# Editing a minibinder against NifU

The target is the bacterial nitrogen fixation protein NifU.

Target sequence: MSDLTDLYQTVILDHNKRPRNRGKPPAANRVATGDNPTCGDSCTVYLQLDGDRIADIGFEGSGCAISQASASLMTTRLKGKTAAEAAADYEQFRHIVTTGEQPEEFDELAAFAGVHAYPARIKCATLSWHAALEALRNGRPSSAV

Starting binder: QFPYTLEEALAISPRFRELYRQMLEIHEENMAALAGKLSEEDIERRFADFEHDVMIIFGPSVANQ

Folding the sequences together gives this model.
């Protein structure tokens, strides 16, 4: 068994200190917001879709350390991917956070495995991913009134 | 779920103290951005959530001190 605890803690700390892709991309054309009414977390995900590919992605919102780090990591994983690839990445993440199963090799998604013991925190970890998938399926075009 | 309380982890682990300090700074910045928009109850709840999250994320390293 490899000792990856410090690396995974560093992943979460780093994504909280230096959020990736925070903000609205200039050419965003899809948007969706997820809310967790139990804890008050909120996450808005913006996509620039070119066909079925995520050319750019950003997020905004307020939330706990777990939800913010998850949103930041999610944007780095999904940028450049198709909707099908994004759904596959989410299913991998969902498996990790619901079961606690860690892969043999280092994978940043496994930084969140510890939340499996805390059902309320599973919702925090998945909030941004659900918003991203909603933006892919049903997201409103980003147009000003 | 951890063998240590937050106070015990802070007392015995220099690494945990530093991680907590950095996360607290981030928490305080986030709370300042919400100044005037939260009830006292919301402020207290968010801090309790912060402490629980820090234990989930960083608590496992305390035993490896």
């Amino acid at each position: 068994m490899s000792d990856l605890t410090d690396l995974y803690q560093t992943v979460i700390l780093d994504h909280n200190k230096r959020p990736r892709n925070r903000g609205k991309p200039p050419a965003a054309n899809r948007v969706a917001t997820g809310d967790n009414p139990t804890c008050g977390d909120s996450c808005t995900v913006y996509l620039q879709l070119d066909g079925d590919r995520i050319a750019d992605i950003g997020f905004e919102g307020s939330g706990c350390a777990i939800s913010q780090a998850s949103a930041s990591l999610m944007t780095t994983r999904l940028k450049g991917k198709t909707a099908a690839e994004a759904a596959a990445d989410y299913e991998q993440f969902r498996h990790i956070v619901t079961t606690g199963e860690q892969p043999e090799e280092f994978d940043e998604l496994a930084a969140f495995a510890g939340v499996h013991a805390y059902p309320a925190r599973i919702k925090c970890a998945t909030l941004s991913w659900h918003a991203a998938l909603e933006a892919l399926r049903n997201g409103r075009p980003s147009s000003a009134v | 779920q951890f063998p240590y309380t937050l106070e015990e982890a802070l007392a015995i682990s220099p690494r945990f103290r530093e991680l907590y300090r950095q996360m607290l700074e981030i928490h305080e910045e986030n709370m300042a951005a919400l100044a005037g928009k939260l009830s006292e109850e919301d402020i207290e709840r968010r801090f309790a959530d912060f402490e629980h999250d820090v234990m989930i994320i960083f608590g496992p390293s305390v035993a490896n001190q």

All structures and outcomes here come from computation rather than measurement, and real binding may differ.

## 1. H52->W

The H52->W mutant is predicted to bind about as readily as the starting design. H52, on the binder's third helix, rests against target Y118 and hydrogen-bonds to target R121. Tryptophan keeps only the Y118 contact, while binder D53 gains a hydrogen bond to the target's A65 backbone. The larger ring brings no evident advantage, so histidine stays.

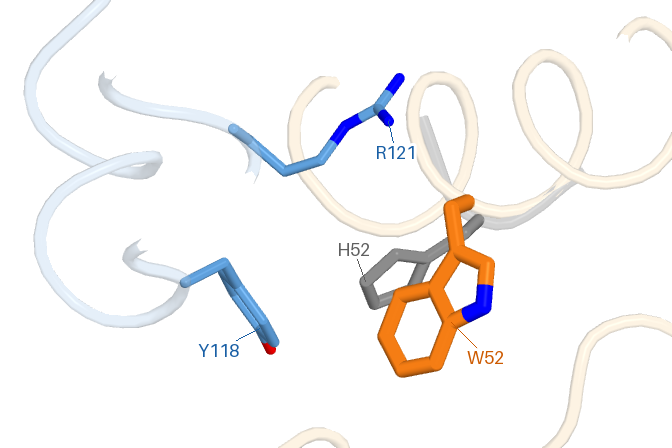
H52->W beside target Y118 and R121, with the old side chain in gray, the new one in orange and target residues in blue. In every panel, a dashed line is a polar contact in that particular model; some don't hold up in repeat predictions, and the text doesn't count them.

## 2. N30->R

Set against the starting design, N30->R has far stronger predicted binding. N30, on the binder's second helix, makes no consistent contact with NifU. Arginine hydrogen-bonds to target N16 and lies against Q68. Its length and hydrogen-bond-donating tip probably let it span a gap that asparagine cannot. This mutant becomes the working design.

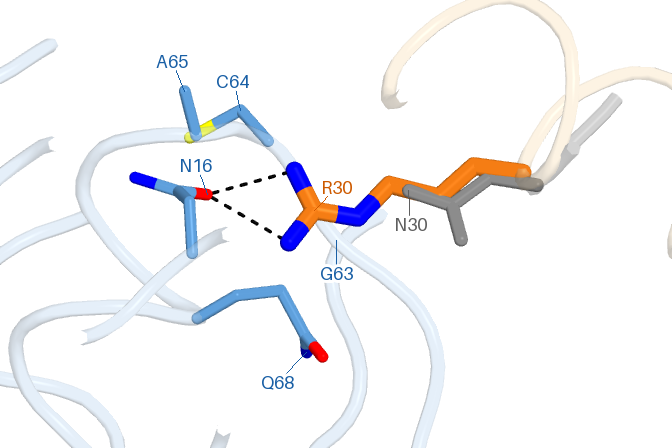
N30->R with target N16, G63, C64, A65 and Q68.

## 3. I26->E/H52->D

With I26->E/H52->D, predicted binding drops sharply from the working design. Binder I26, on the second helix, lies against target N16 and K17, but glutamate only grazes K17. Nearby, binder Q22 and M23 lose target L13, and Q22 loses its hydrogen bond to K17.

D52 keeps the contact with target Y118 and adds a salt bridge to R121. The loosened second helix may outweigh that addition, though the edits are not tested separately. Both are dropped.

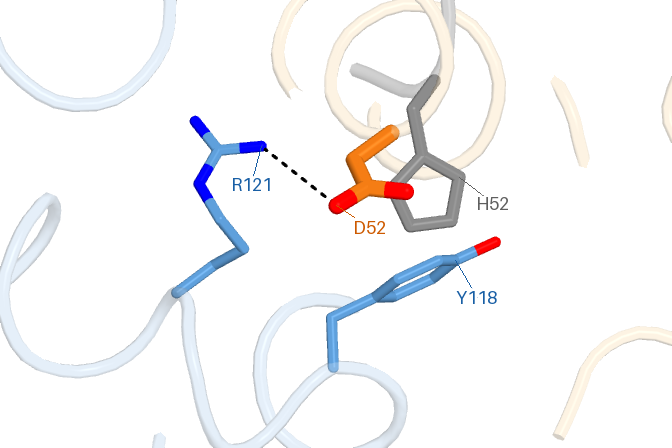
H52->D beside target Y118 and R121.

## 4. S61->Y

S61->Y gives a predicted loss of affinity. S61, late in the binder's third helix, hydrogen-bonds to target Q9. Tyrosine leans on target T5 and Q9 instead, and the backbone hydrogen bonds from binder I57 and F58 to Q9 disappear too. A bulky ring seems a poor substitute for a small polar group here, so serine stays.

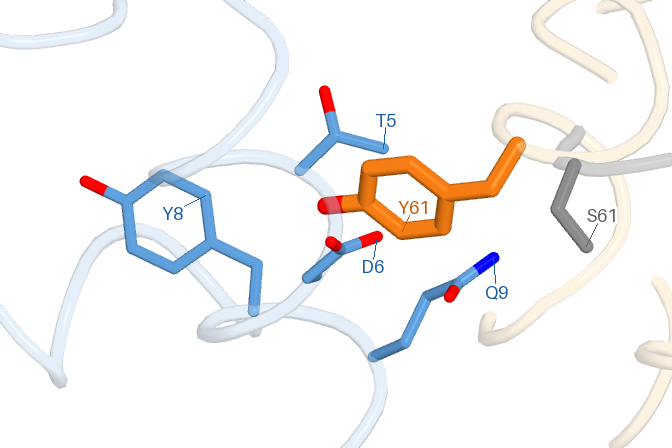
S61->Y with target T5, D6, Y8 and Q9.

## 5. Q1->H/N64->T

The Q1->H/N64->T mutant is expected to bind as readily as the working design. At the binder's N-terminus, histidine brushes target Y118, where glutamine had no lasting contact. Near the other end, threonine gives up N64's faint contacts with target S2 and T5. Both positions appear peripheral, and neither edit is kept.

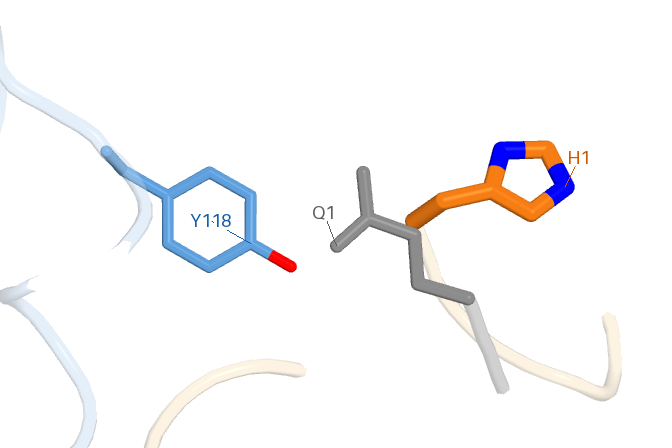
Q1->H near target Y118.

## 6. D53->Y

Compared with the working design, D53->Y has far weaker predicted binding. D53, on the binder's third helix, sits against target I66 and forms a salt bridge with R121. Tyrosine still reaches I66 but loses R121 altogether. The small acid likely supplies a charge pairing that a large, neutral ring cannot replace. Aspartate stays.

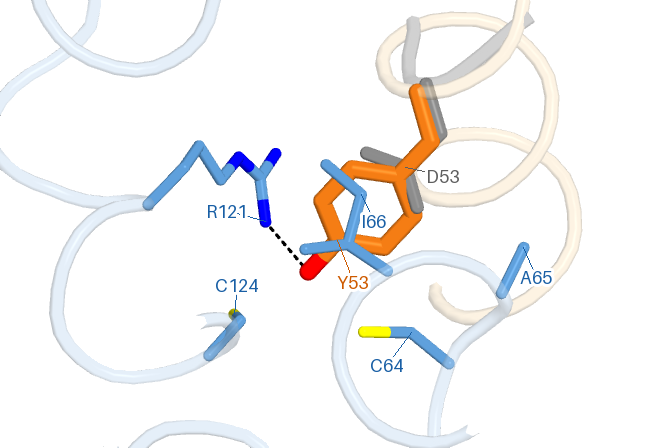
D53->Y among target C64, A65, I66, R121 and C124.

## 7. Q22->D/I56->A

With Q22->D/I56->A, predicted binding goes down. On the binder's second helix, aspartate keeps Q22's contact with target L13 but loses the hydrogen bond to K17, despite their opposite charges. On the third, alanine keeps I56's contacts with target V115 and Y118 but no longer reaches R121.

The binder's N-terminus picks up target A117, while binder R15, I57 and F58 lose their hydrogen bonds to target Q9. Either shortened side chain could be responsible, and neither is kept.

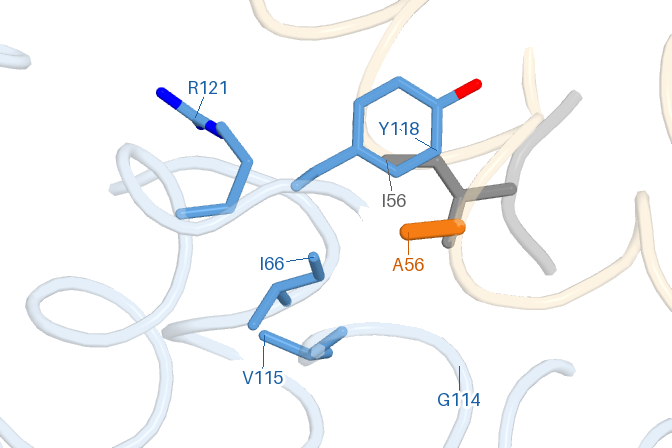
I56->A with target I66, G114, V115, Y118 and R121.

## 8. R15->E/I56->T

R15->E/I56->T also lowers predicted affinity. R15, on the binder's second helix, forms a salt bridge with target D6 and a hydrogen bond with Q9. Glutamate makes neither, and may be repelled by D6. Threonine at binder position 56, like alanine, retains target V115 and Y118 but loses R121. The cost cannot be divided between the edits, and both are dropped.

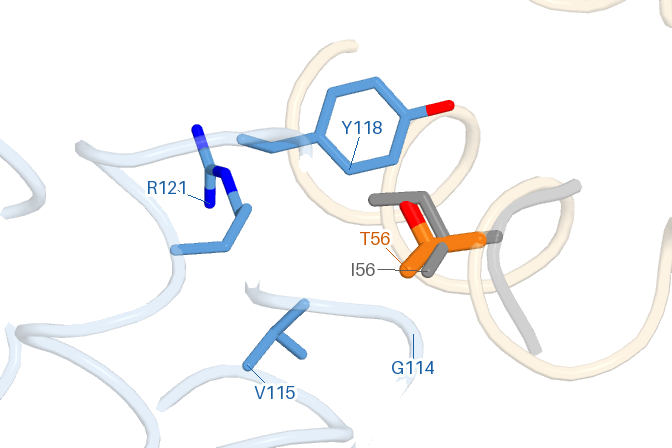
I56->T with target G114, V115, Y118 and R121.

## 9. R15->K/S61->W

The R15->K/S61->W mutant is predicted to bind less readily than the working design. Lysine preserves the salt bridge to target D6 and touches Q9, but lacks arginine's hydrogen bond to it. Tryptophan spreads across target T5, Y8, Q9, Q102 and A111. It hydrogen-bonds to the A111 backbone and, through its own backbone, to Q9.

These broader contacts do not explain the decline, although the lost R15 hydrogen bond may contribute. Neither edit is kept.

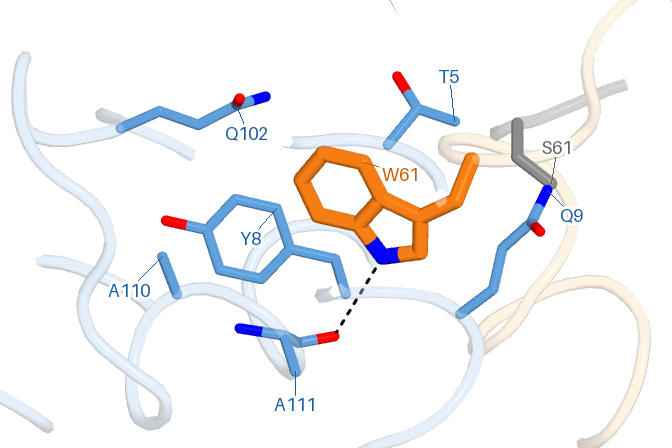
S61->W, with the old binder overlaid on the new pose, beside target T5, Y8, Q9, Q102, A110 and A111.

## 10. Q1->G/R30->Q

Against the working design, Q1->G/R30->Q is far inferior in predicted binding. Glycine at the binder's N-terminus just skims target Y118. Glutamine at position 30 loses arginine's hydrogen bond to target N16 and only grazes G63 and Q68. Given how much R30 added in mutant 2, its removal is the likelier cause. Both edits are dropped.

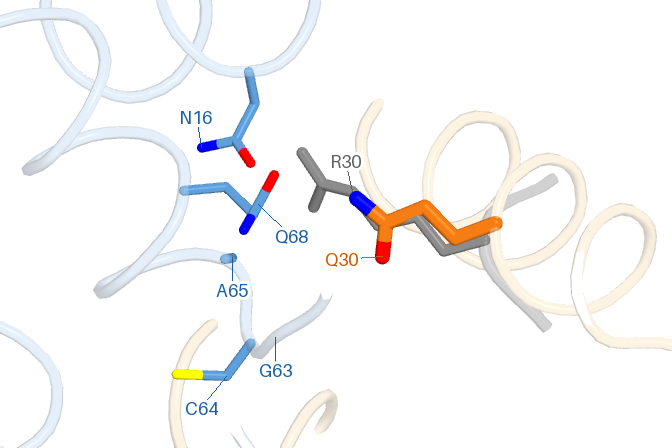
R30->Q with target N16, G63, C64, A65 and Q68.

## 11. F2->V/R46->D

With F2->V/R46->D, expected binding weakens. Binder position 2 only brushes target Y118 with either side chain. R46, on the binder's third helix, has a faint contact with target C39 and G40 that aspartate lacks. Its neighbor R45 also loses a hydrogen bond to the C39 backbone, so the charge reversal may unsettle this edge of the interface. Neither edit is carried forward.

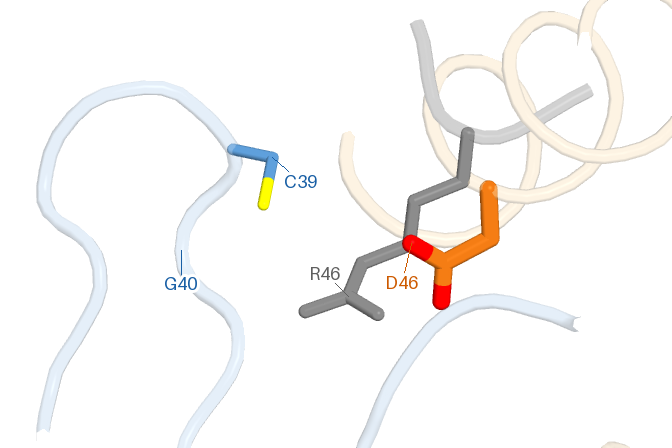
R46->D near target C39 and G40.

## 12. R30->D

R30->D brings a large predicted loss of affinity. Aspartate gives up both the hydrogen bond to target N16 and the contact with Q68, leaving the position as disengaged as the original asparagine did. Asparagine, glutamine and aspartate are all shorter than arginine, which supports the idea that reach matters here. R30 stays.

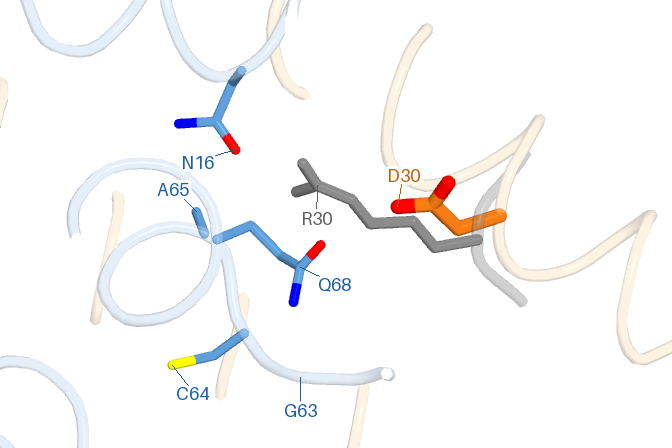
R30->D with target N16, G63, C64, A65 and Q68.

## 13. F58->N

The F58->N mutant is expected to bind less readily than the working design. F58, on the binder's third helix, lies against target Q9 and hydrogen-bonds to it through the backbone. Asparagine hardly meets Q9. Binder I57 also loses its backbone hydrogen bond to Q9, and binder M23 loses target N16. The ring probably helps seat both helices, and it is retained.

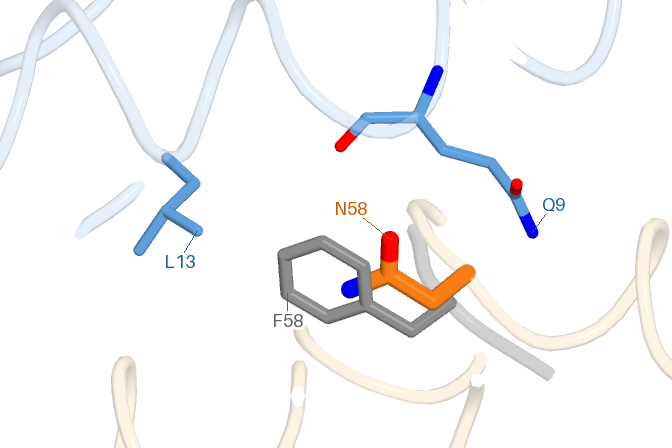
F58->N beside target Q9 and L13.

## 14. R46->W/F58->L

Next to the working design, R46->W/F58->L shows much weaker predicted binding. W46 settles against target S62 and G63. L58 keeps the backbone hydrogen bond to target Q9 but not the side-chain contact.

Binder D53 gains hydrogen bonds to the target's A65 and I66 backbone, while binder R15 loses its bond to target Q9, M23 loses target N16, and H52 loses target Y118. This suggests a shifted fit, which either edit could cause. Both are dropped.

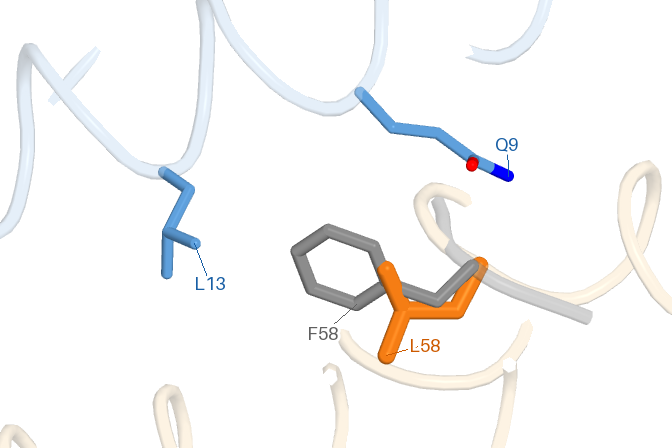
F58->L beside target Q9 and L13.

## 15. L19->I/D49->N

With L19->I/D49->N, predicted binding goes up. L19, on the binder's second helix, skims target Q9 and L13, and isoleucine skims only L13. On the third helix, asparagine replaces D49's salt bridge and other contacts to target R121 with a neutral hydrogen bond. Binder Q22 now rests against target K17, and binder F58 against target I12.

The helices may sit more snugly, with D53 still supplying R121's charge partner, but neither edit can be credited alone. This mutant becomes the working design.

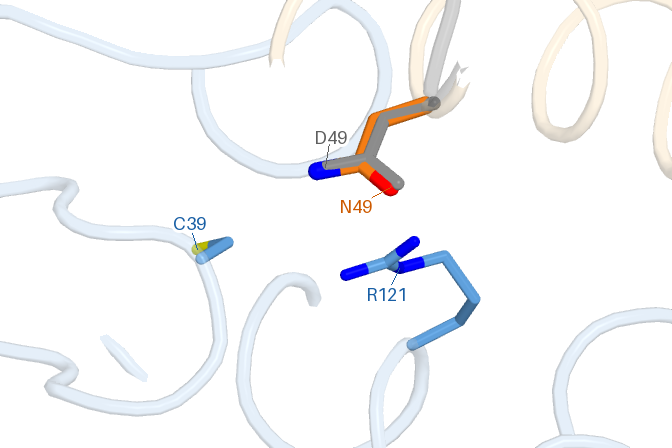
D49->N with target C39 and R121.

## 16. I26->L/S61->Y

I26->L/S61->Y causes a large predicted loss of affinity relative to the new working design. Leucine touches target N16 and K17 just as isoleucine does. Tyrosine again trades serine's hydrogen bond to target Q9 for contact with T5 and Q9. That edit was unfavorable alone, but the contacts do not explain the steeper drop here. Neither edit is kept.

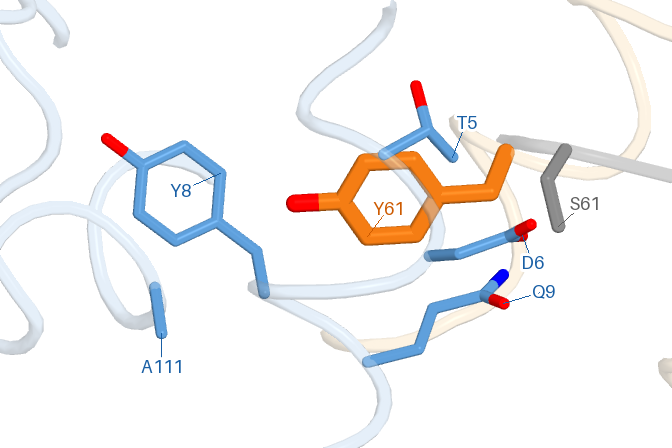
S61->Y with target T5, D6, Y8, Q9 and A111.

## 17. L34->K/S61->Y

The L34->K/S61->Y mutant is predicted to bind far less readily than the working design. L34, on the binder's second helix, rests against target S62, which lysine only grazes. Y61 lies along target T5, Y8 and Q9, but serine's hydrogen bond to Q9 is gone, as are the backbone bonds from binder I57 and F58. Both edits plausibly contribute, and both are dropped.

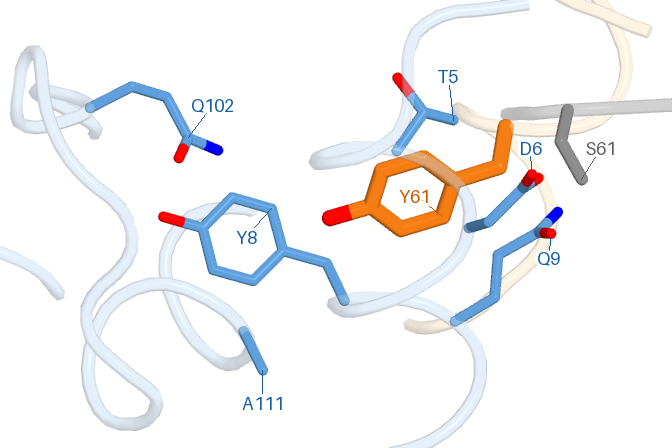
S61->Y with target T5, D6, Y8, Q9, Q102 and A111.

## 18. H52->T

H52->T and the working design are about level in predicted binding. Threonine loses histidine's contact with target Y118 and makes no consistent replacement. Since tryptophan also made little difference, this position seems to contribute little. Histidine stays.

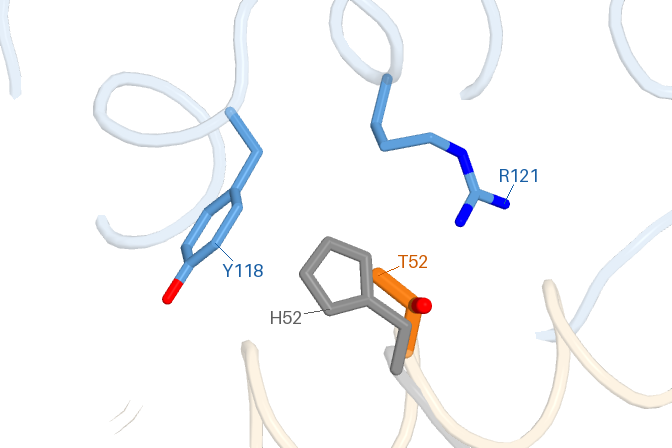
H52->T beside target Y118 and R121.

## What NifU wants from a binder

The best design is mutant 15, which carries L19->I/N30->R/D49->N. It has a confidently modelled interface and far stronger predicted binding than the starting design.

Final binder: QFPYTLEEALAISPRFREIYRQMLEIHEERMAALAGKLSEEDIERRFANFEHDVMIIFGPSVANQ

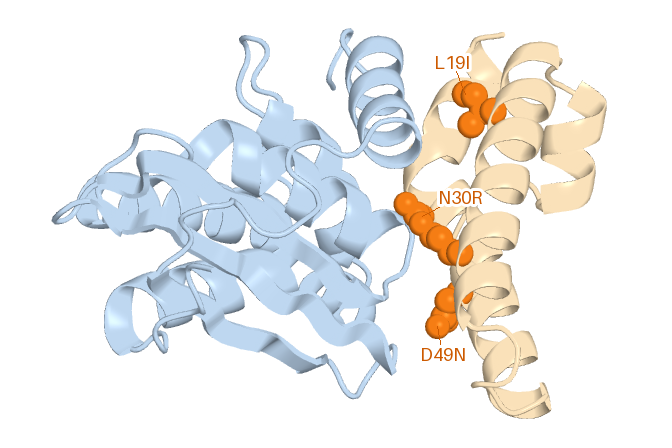
The final complex, with NifU in pale blue, the binder in pale orange and the side chains that differ from the start as orange spheres.

The predictions most clearly favor a long hydrogen-bond donor, arginine, at binder position 30 to reach target N16 and Q68, and a small acid, aspartate, at 53 to pair with target R121. Around target Q9, they favor an aromatic F58 and a small, polar S61, with the I57 and F58 backbone hydrogen bonds intact.

Paired edits give less certain support for a positive R15 opposite target D6, a hydrogen-bonding Q22 at target K17, and hydrophobic side chains at binder positions 26, 34 and 56. These meet target N16 and K17, S62, and the V115/Y118/R121 patch, respectively. I19 and N49 are favored together, while binder position 52 tolerates both tryptophan and threonine.

The predictions argue against shortening binder R30, replacing D53 or F58 with residues that give up their contacts, and putting large rings at position 61. Extra contacts alone are a poor guide: several mutants gain them and still lose predicted affinity, often while giving up hydrogen bonds to target Q9.